# Minibinder variants against a Pseudomonadota 2OG-Fe(II) oxygenase

The target is a 2OG-Fe(II) oxygenase from Pseudomonadota.

Target sequence: MPLSPRPGRGSSLEGGADQRLFEHIARELEDKGYCLYTGGLSDQLDYILAGQLPEFPARDFRPARIGREKTRQKNTSIRRDEISWITGERPAGRAWLDWADELRLYLNCRLFLGLTSFESHYARYGEGDFYRRHLDAFPGEANRVLSLVAYLNHDWAPGDGGEIILYPDAAAPVATAPAFGTLAIFLAEEMPHEVLPCRTERLSIAGWFRVRPLETPLL

Starting binder sequence: ASKEEVERLKALAAKKRVRFKRSIRLFKRHLAHYIALLKELDRLVDEGAPDEEIEEAIDAIGRKLWLLGLVYSQIIEEYKDYKRVREAYERAKA

All structures and outcomes here are computed predictions, and no binding has been measured.

## 1. K to E at position 15

The variant with K to E at position 15 behaves in the prediction as a severely compromised binder. In the starting design, K15 on binder helix 1 lies against target D31 and forms a salt bridge with it. The variant has no reliable placement on the target, plausibly because glutamate turns that attraction into repulsion. The starting design remains the running best.

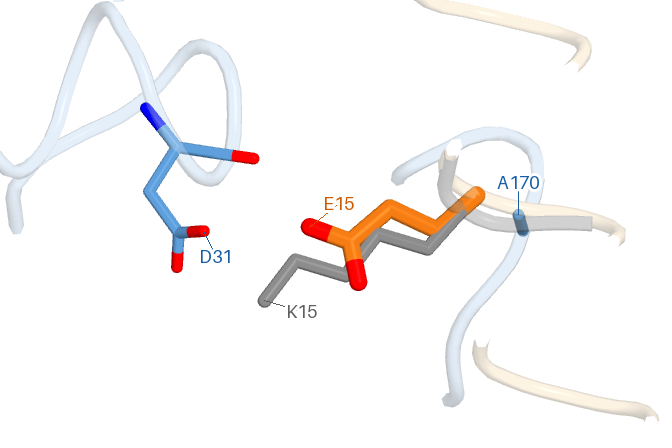
K to E at position 15, overlaid on the earlier design's pose, with the old side chain gray, the new one orange, and target D31 and A170 blue. Here and below, any dashes link polar atoms that lie close in one sampled model; the description keeps to bonds found in a majority of the models.

## 2. A to S at position 32

Against the target, the variant with A to S at position 32 is predicted to perform worse than the running best. Binder A32, on helix 1, only grazes target L214 and L218, yet with serine the docking becomes uncertain. A hydroxyl may be a poor match for these leucines, and serine also favors a helix less than alanine does. The mutation is dropped.

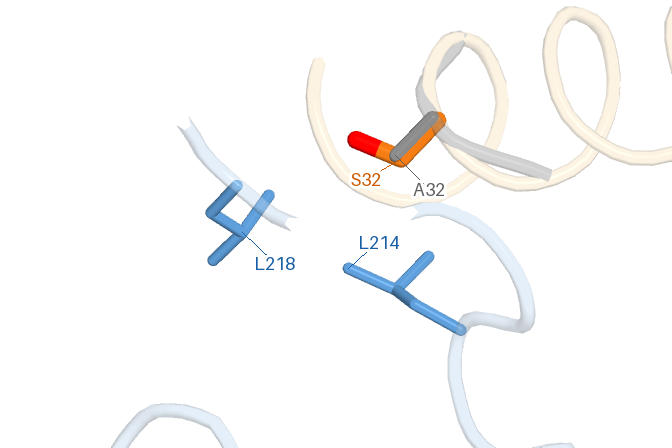
A to S at position 32, with target L214 and L218.

## 3. R to Y at position 63

With R to Y at position 63, predicted binding is improved. Neither side chain makes a lasting contact with the target from this site on helix 2. Elsewhere, binder I35 gains packing against target L218, but the contacts do not show how the mutation helps. Y63 is carried forward in the new running best.

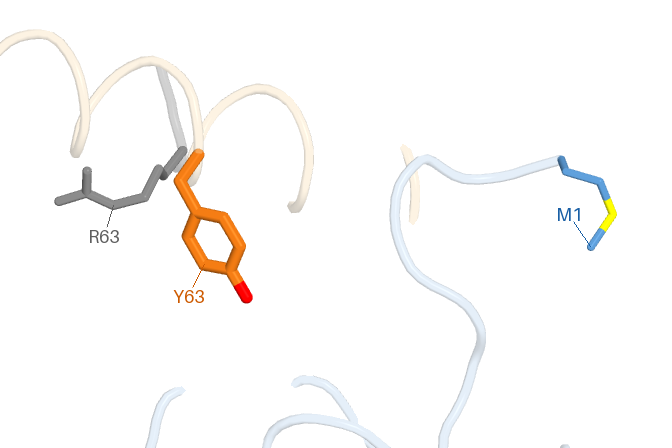
R to Y at position 63, with target M1.

## 4. A to P at position 32

Modelled with the target, the variant with A to P at position 32 appears to be a much weaker binder. Binder A32 rests on target L214 in the running best, while the variant finds no dependable fit. Proline lacks the backbone NH needed for helical hydrogen bonding, so it probably distorts helix 1. A32 stays.

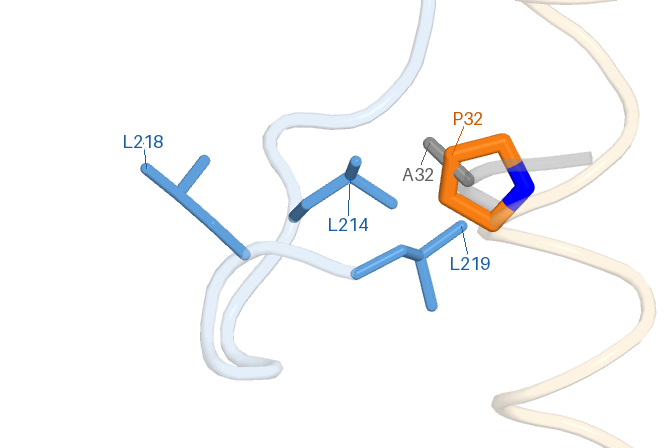
A to P at position 32, with target L214, L218 and L219.

## 5. Positions 29, 33 and 70

This trial combines R to I at position 29, H to Q at position 33 and L to I at position 70. The variant is predicted to be a badly compromised binder.

On helix 1 of the running best, R29 hydrogen bonds to the backbone of target L113 and lies against V145 and V211. Binder H33 bonds to the backbone of target R212 and touches V211 and L214, while binder L70 on helix 2 meets target F112. The variant cannot be placed with confidence. Isoleucine cannot replace the arginine's hydrogen bond, but any of the three mutations could contribute, and none is kept.

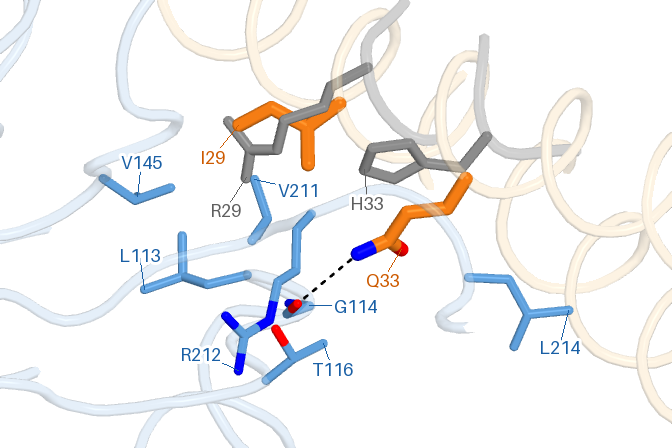
H to Q at position 33 and R to I at position 29, with target L113, V145, V211, R212 and L214.

## 6. R to Y at position 22

The variant with R to Y at position 22 is computed to perform far worse than the running best. Binder R22, on helix 1, lies against target L187 and forms a salt bridge with E190. With tyrosine, no clear binding mode emerges. A rigid, neutral ring probably cannot supply arginine's combination of reach and positive charge, and R22 is retained.

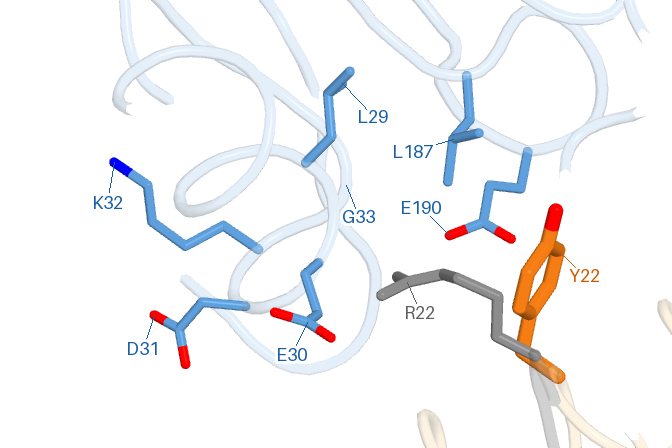
R to Y at position 22, overlaid on the earlier design's pose, with target E30, L187 and E190.

## 7. Positions 25, 35 and 74

With R to Q at position 25, I to V at position 35 and Q to M at position 74, predicted binding is greatly impaired. In the running best, binder R25 pairs with target E190, binder I35 touches target L218, and binder Q74 leans on target F112. The variant's position on the target is unresolved. Losing a charge and shortening a nonpolar side chain could both matter, though the three effects cannot be separated. All three mutations are discarded.

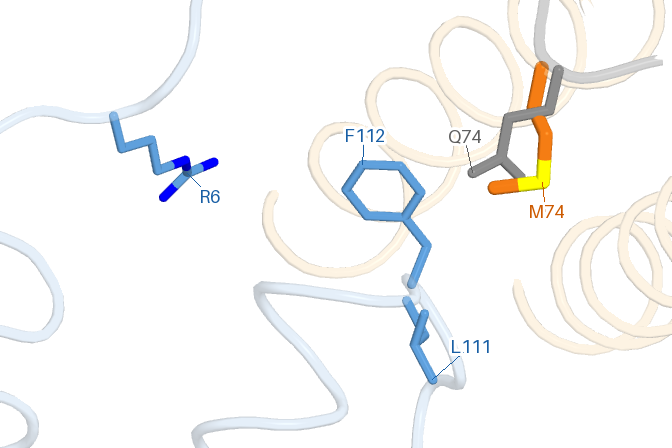
Q to M at position 74, with target R6, L111 and F112.

## 8. Positions 26, 29 and 39

The mutations are L to V at position 26, R to Q at position 29 and K to Q at position 39, all on helix 1. Modelled in complex, this variant looks like a far weaker binder.

Before the change, binder L26 covers target F112 and L113, binder R29 bonds to the L113 backbone, and binder K39 only brushes target T216 to L218. Afterward there is no trustworthy docking. Shorter side chains at 26 and 29 may fail to reach the target loop. R29 is also replaced in trial 5, which suggests a role without isolating it. The running best is unchanged.

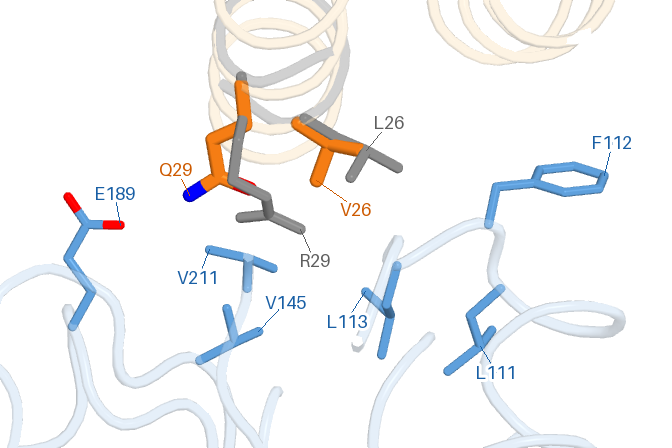
R to Q at position 29 and L to V at position 26, overlaid on the earlier design's pose, with target F112, L113, V145 and V211.

## 9. L to G at position 70

The variant with L to G at position 70 behaves in the prediction as a greatly improved binder. Binder L70 presses on target F112, whereas glycine hardly reaches it, and binder V71 loses its F112 contact too. In exchange, binder W66 settles on target F112, binder L67 reaches target G114, and binder R19 gains a hydrogen bond to the backbone of target E30.

Glycine usually destabilizes a helix, so the likely benefit is space: removing the leucine may let helix 2 sit better against the F112 loop. G70 joins Y63 in the running best.

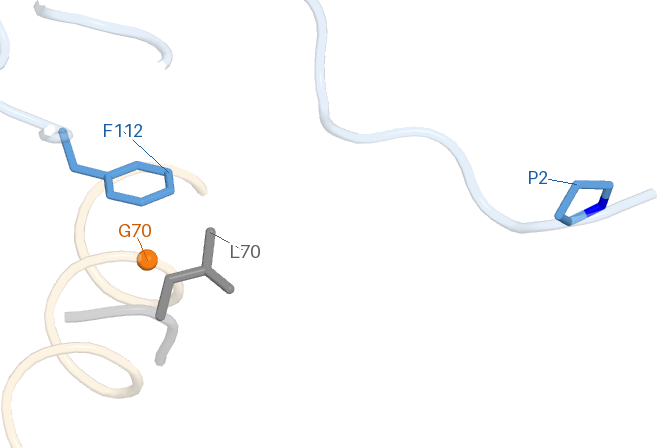
L to G at position 70, with target P2 and F112.

## 10. Positions 26, 33 and 66

This variant carries L to Q at position 26, H to M at position 33 and W to S at position 66. It is predicted to perform much worse than the running best.

Beforehand, binder L26 contacts target L113, binder H33 bonds to the backbone of target R212, and binder W66 spans target P5, R6 and F112. The variant yields no convincing complex. Together the mutations make a nonpolar contact polar, remove a hydrogen bonding group and delete a broad ring, any of which might explain the loss. None is carried forward.

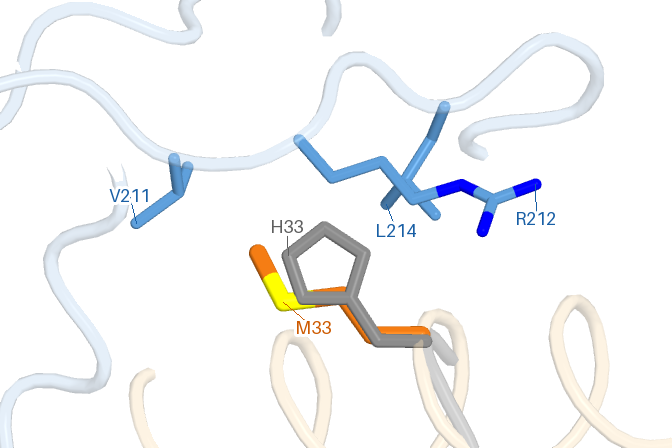
H to M at position 33, overlaid on the earlier design's pose, with target V211, R212 and L214.

## 11. H to R at position 33

With H to R at position 33, predicted binding is impaired. Binder H33 fits against target V211, R212 and L214 while bonding to the R212 backbone. Arginine keeps the R212 contacts and adds a bond to the backbone of target P213, but gives up V211 and L214 and brings its charge close to that of R212. Repulsion and lost packing probably outweigh the added bond. H33 stays.

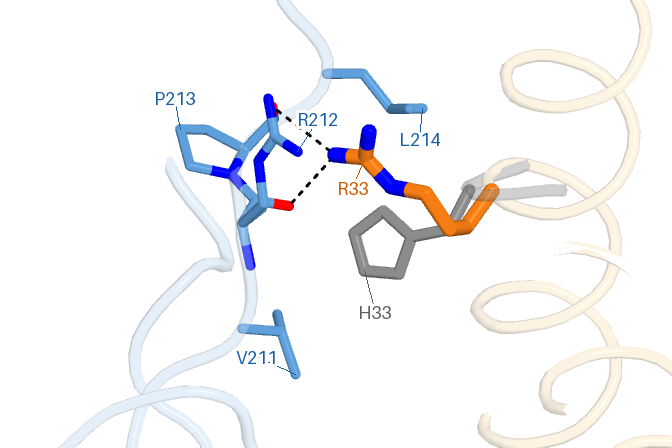
H to R at position 33, with target V211, R212, P213 and L214.

## 12. A to L at position 32

Modelled with the target, the variant with A to L at position 32 seems about the same as a binder. Leucine rests on target L214 just as alanine does. Taken with serine and proline, this suggests that the site suits a nonpolar, helix-favoring residue and gains little from extra bulk. The running best keeps A32.

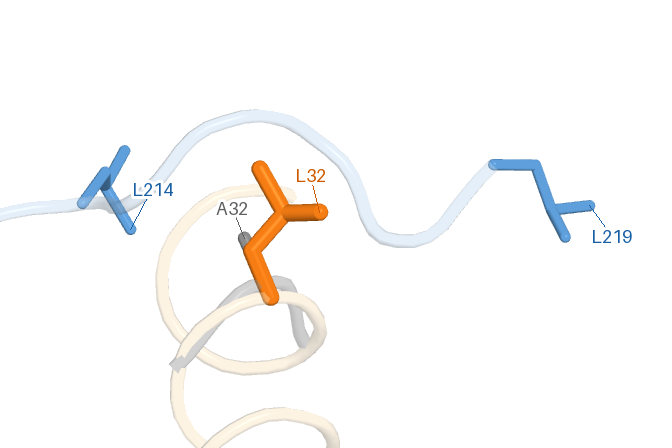
A to L at position 32, with target L214 and L219.

## 13. Q to K at position 74

The variant with Q to K at position 74 is predicted to be roughly equivalent to the running best. On helix 2, Q74 hydrogen bonds to the backbone of target L111, whereas lysine forms a salt bridge with target E30 and touches F112. Meanwhile binder R19 loses its packing and salt bridge with target D31, and binder H33 loses its packing on target R212. The gains and losses may cancel, and the mutation is not adopted in this trial.

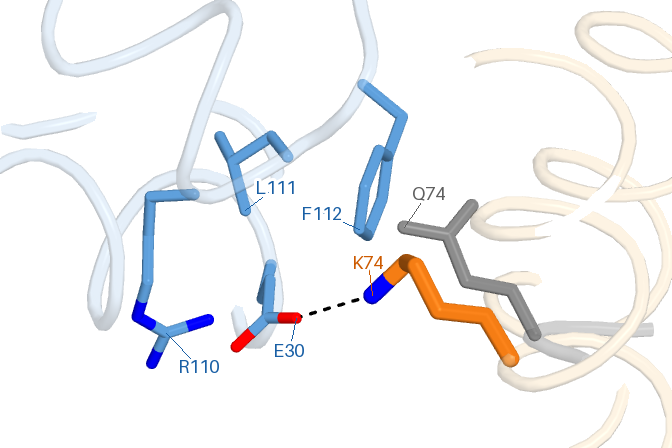
Q to K at position 74, with target E30, R110, L111 and F112.

## 14. E to H at position 78

The variant with E to H at position 78 is computed to perform on par with the running best. E78 on helix 2 puts a negative charge near target E30, while histidine lies against E30 and hydrogen bonds to it. That local gain may be offset, since binder K15 lets go of target D31 and binder R19 loses its bond to the E30 backbone. The running best is unchanged.

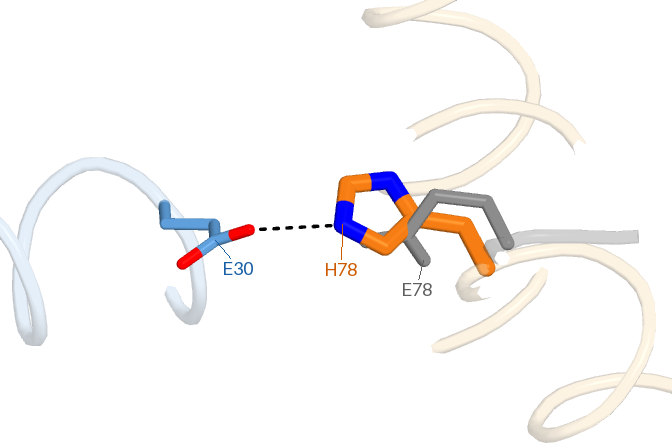
E to H at position 78, with target E30.

## 15. E to L at position 40

With E to L at position 40, predicted binding is preserved. Binder E40, on helix 1, forms a salt bridge with target R212, while leucine meets target L218 instead. Binder A36 and L37 also reach target P217, with L37 touching L218 as well, and binder H33 loses its packing on R212. Nonpolar contact seems to replace the charge pair without net benefit, so E40 stays.

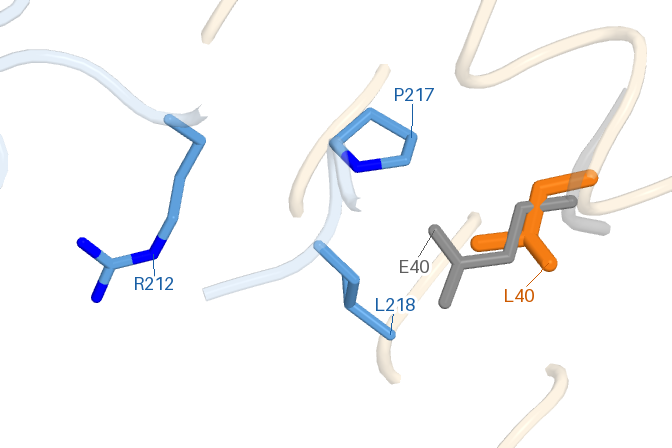
E to L at position 40, with target R212, P217 and L218.

## 16. Positions 68, 74 and 78

This trial combines L to M at position 68, Q to K at position 74 and E to H at position 78, all on helix 2. Modelled in complex, the variant appears to be a stronger binder.

Position 68 makes no consistent target contact before or after. K74 trades glutamine's bond to target L111 for a salt bridge with E30 and packing on E30 and F112, though it approaches the positive R110. H78 replaces a like-charge pairing with a hydrogen bond to target E30. Binder R22 gains a bond to the E30 backbone as R19 loses its own, and binder K15 loses its salt bridge with target D31.

K74 and H78 each make little difference alone, so they may cooperate around E30. M68 is never tried alone and could also contribute. All three are carried forward.

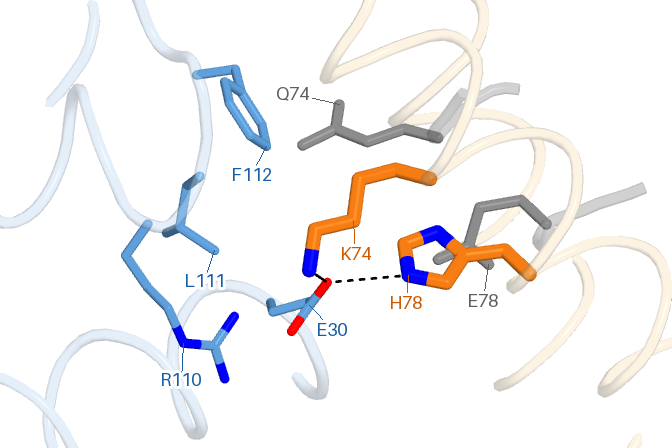
Q to K at position 74 and E to H at position 78, with target E30, R110, L111 and F112.

## The best design

The trial 16 variant ranks highest and is predicted to bind far better than the starting design. It differs from the start by Y63, M68, G70, K74 and H78.

Final binder sequence: ASKEEVERLKALAAKKRVRFKRSIRLFKRHLAHYIALLKELDRLVDEGAPDEEIEEAIDAIGYKLWLMGGVYSKIIEHYKDYKRVREAYERAKA

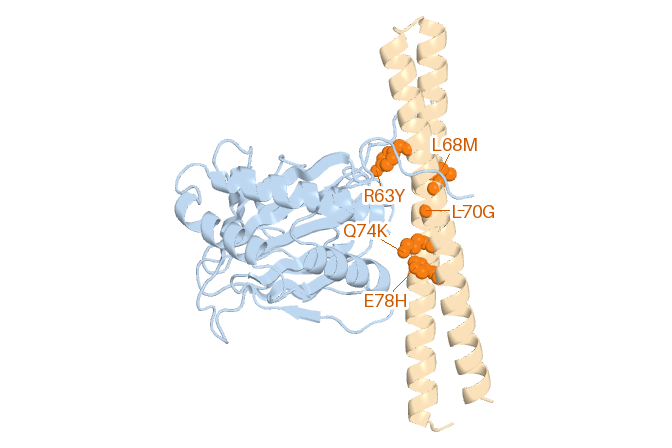
The final complex, with the target pale blue, the binder pale orange and the side chains that differ from the start as orange spheres.

## What this target wants from a binder

On helix 1, the predictions favor positive side chains facing the target's acidic residues: R19 at D31, and R22 and R25 at E190. Of these, only R22 is tested alone. Farther along, binder L26 supplies nonpolar packing on target L113, while binder R29, H30 and H33 hydrogen bond to the target backbone at L113, F112 and R212, respectively. Position 32 suits alanine or leucine.

On helix 2, they favor glycine over leucine at 70, with the large nonpolar W66 and L67 against target F112. They also favor K74 and H78 around target E30, as a set with M68. Y63 helps for reasons the contacts leave open.

The predictions disfavor glutamate at 15 beside target D31, tyrosine at 22, serine or proline at 32, and arginine at 33 beside target R212. Variants replacing binder R25, L26, R29 or W66 also fare poorly, although each carries other mutations. New contacts alone do not reliably improve predicted binding, because they often come at the expense of existing ones.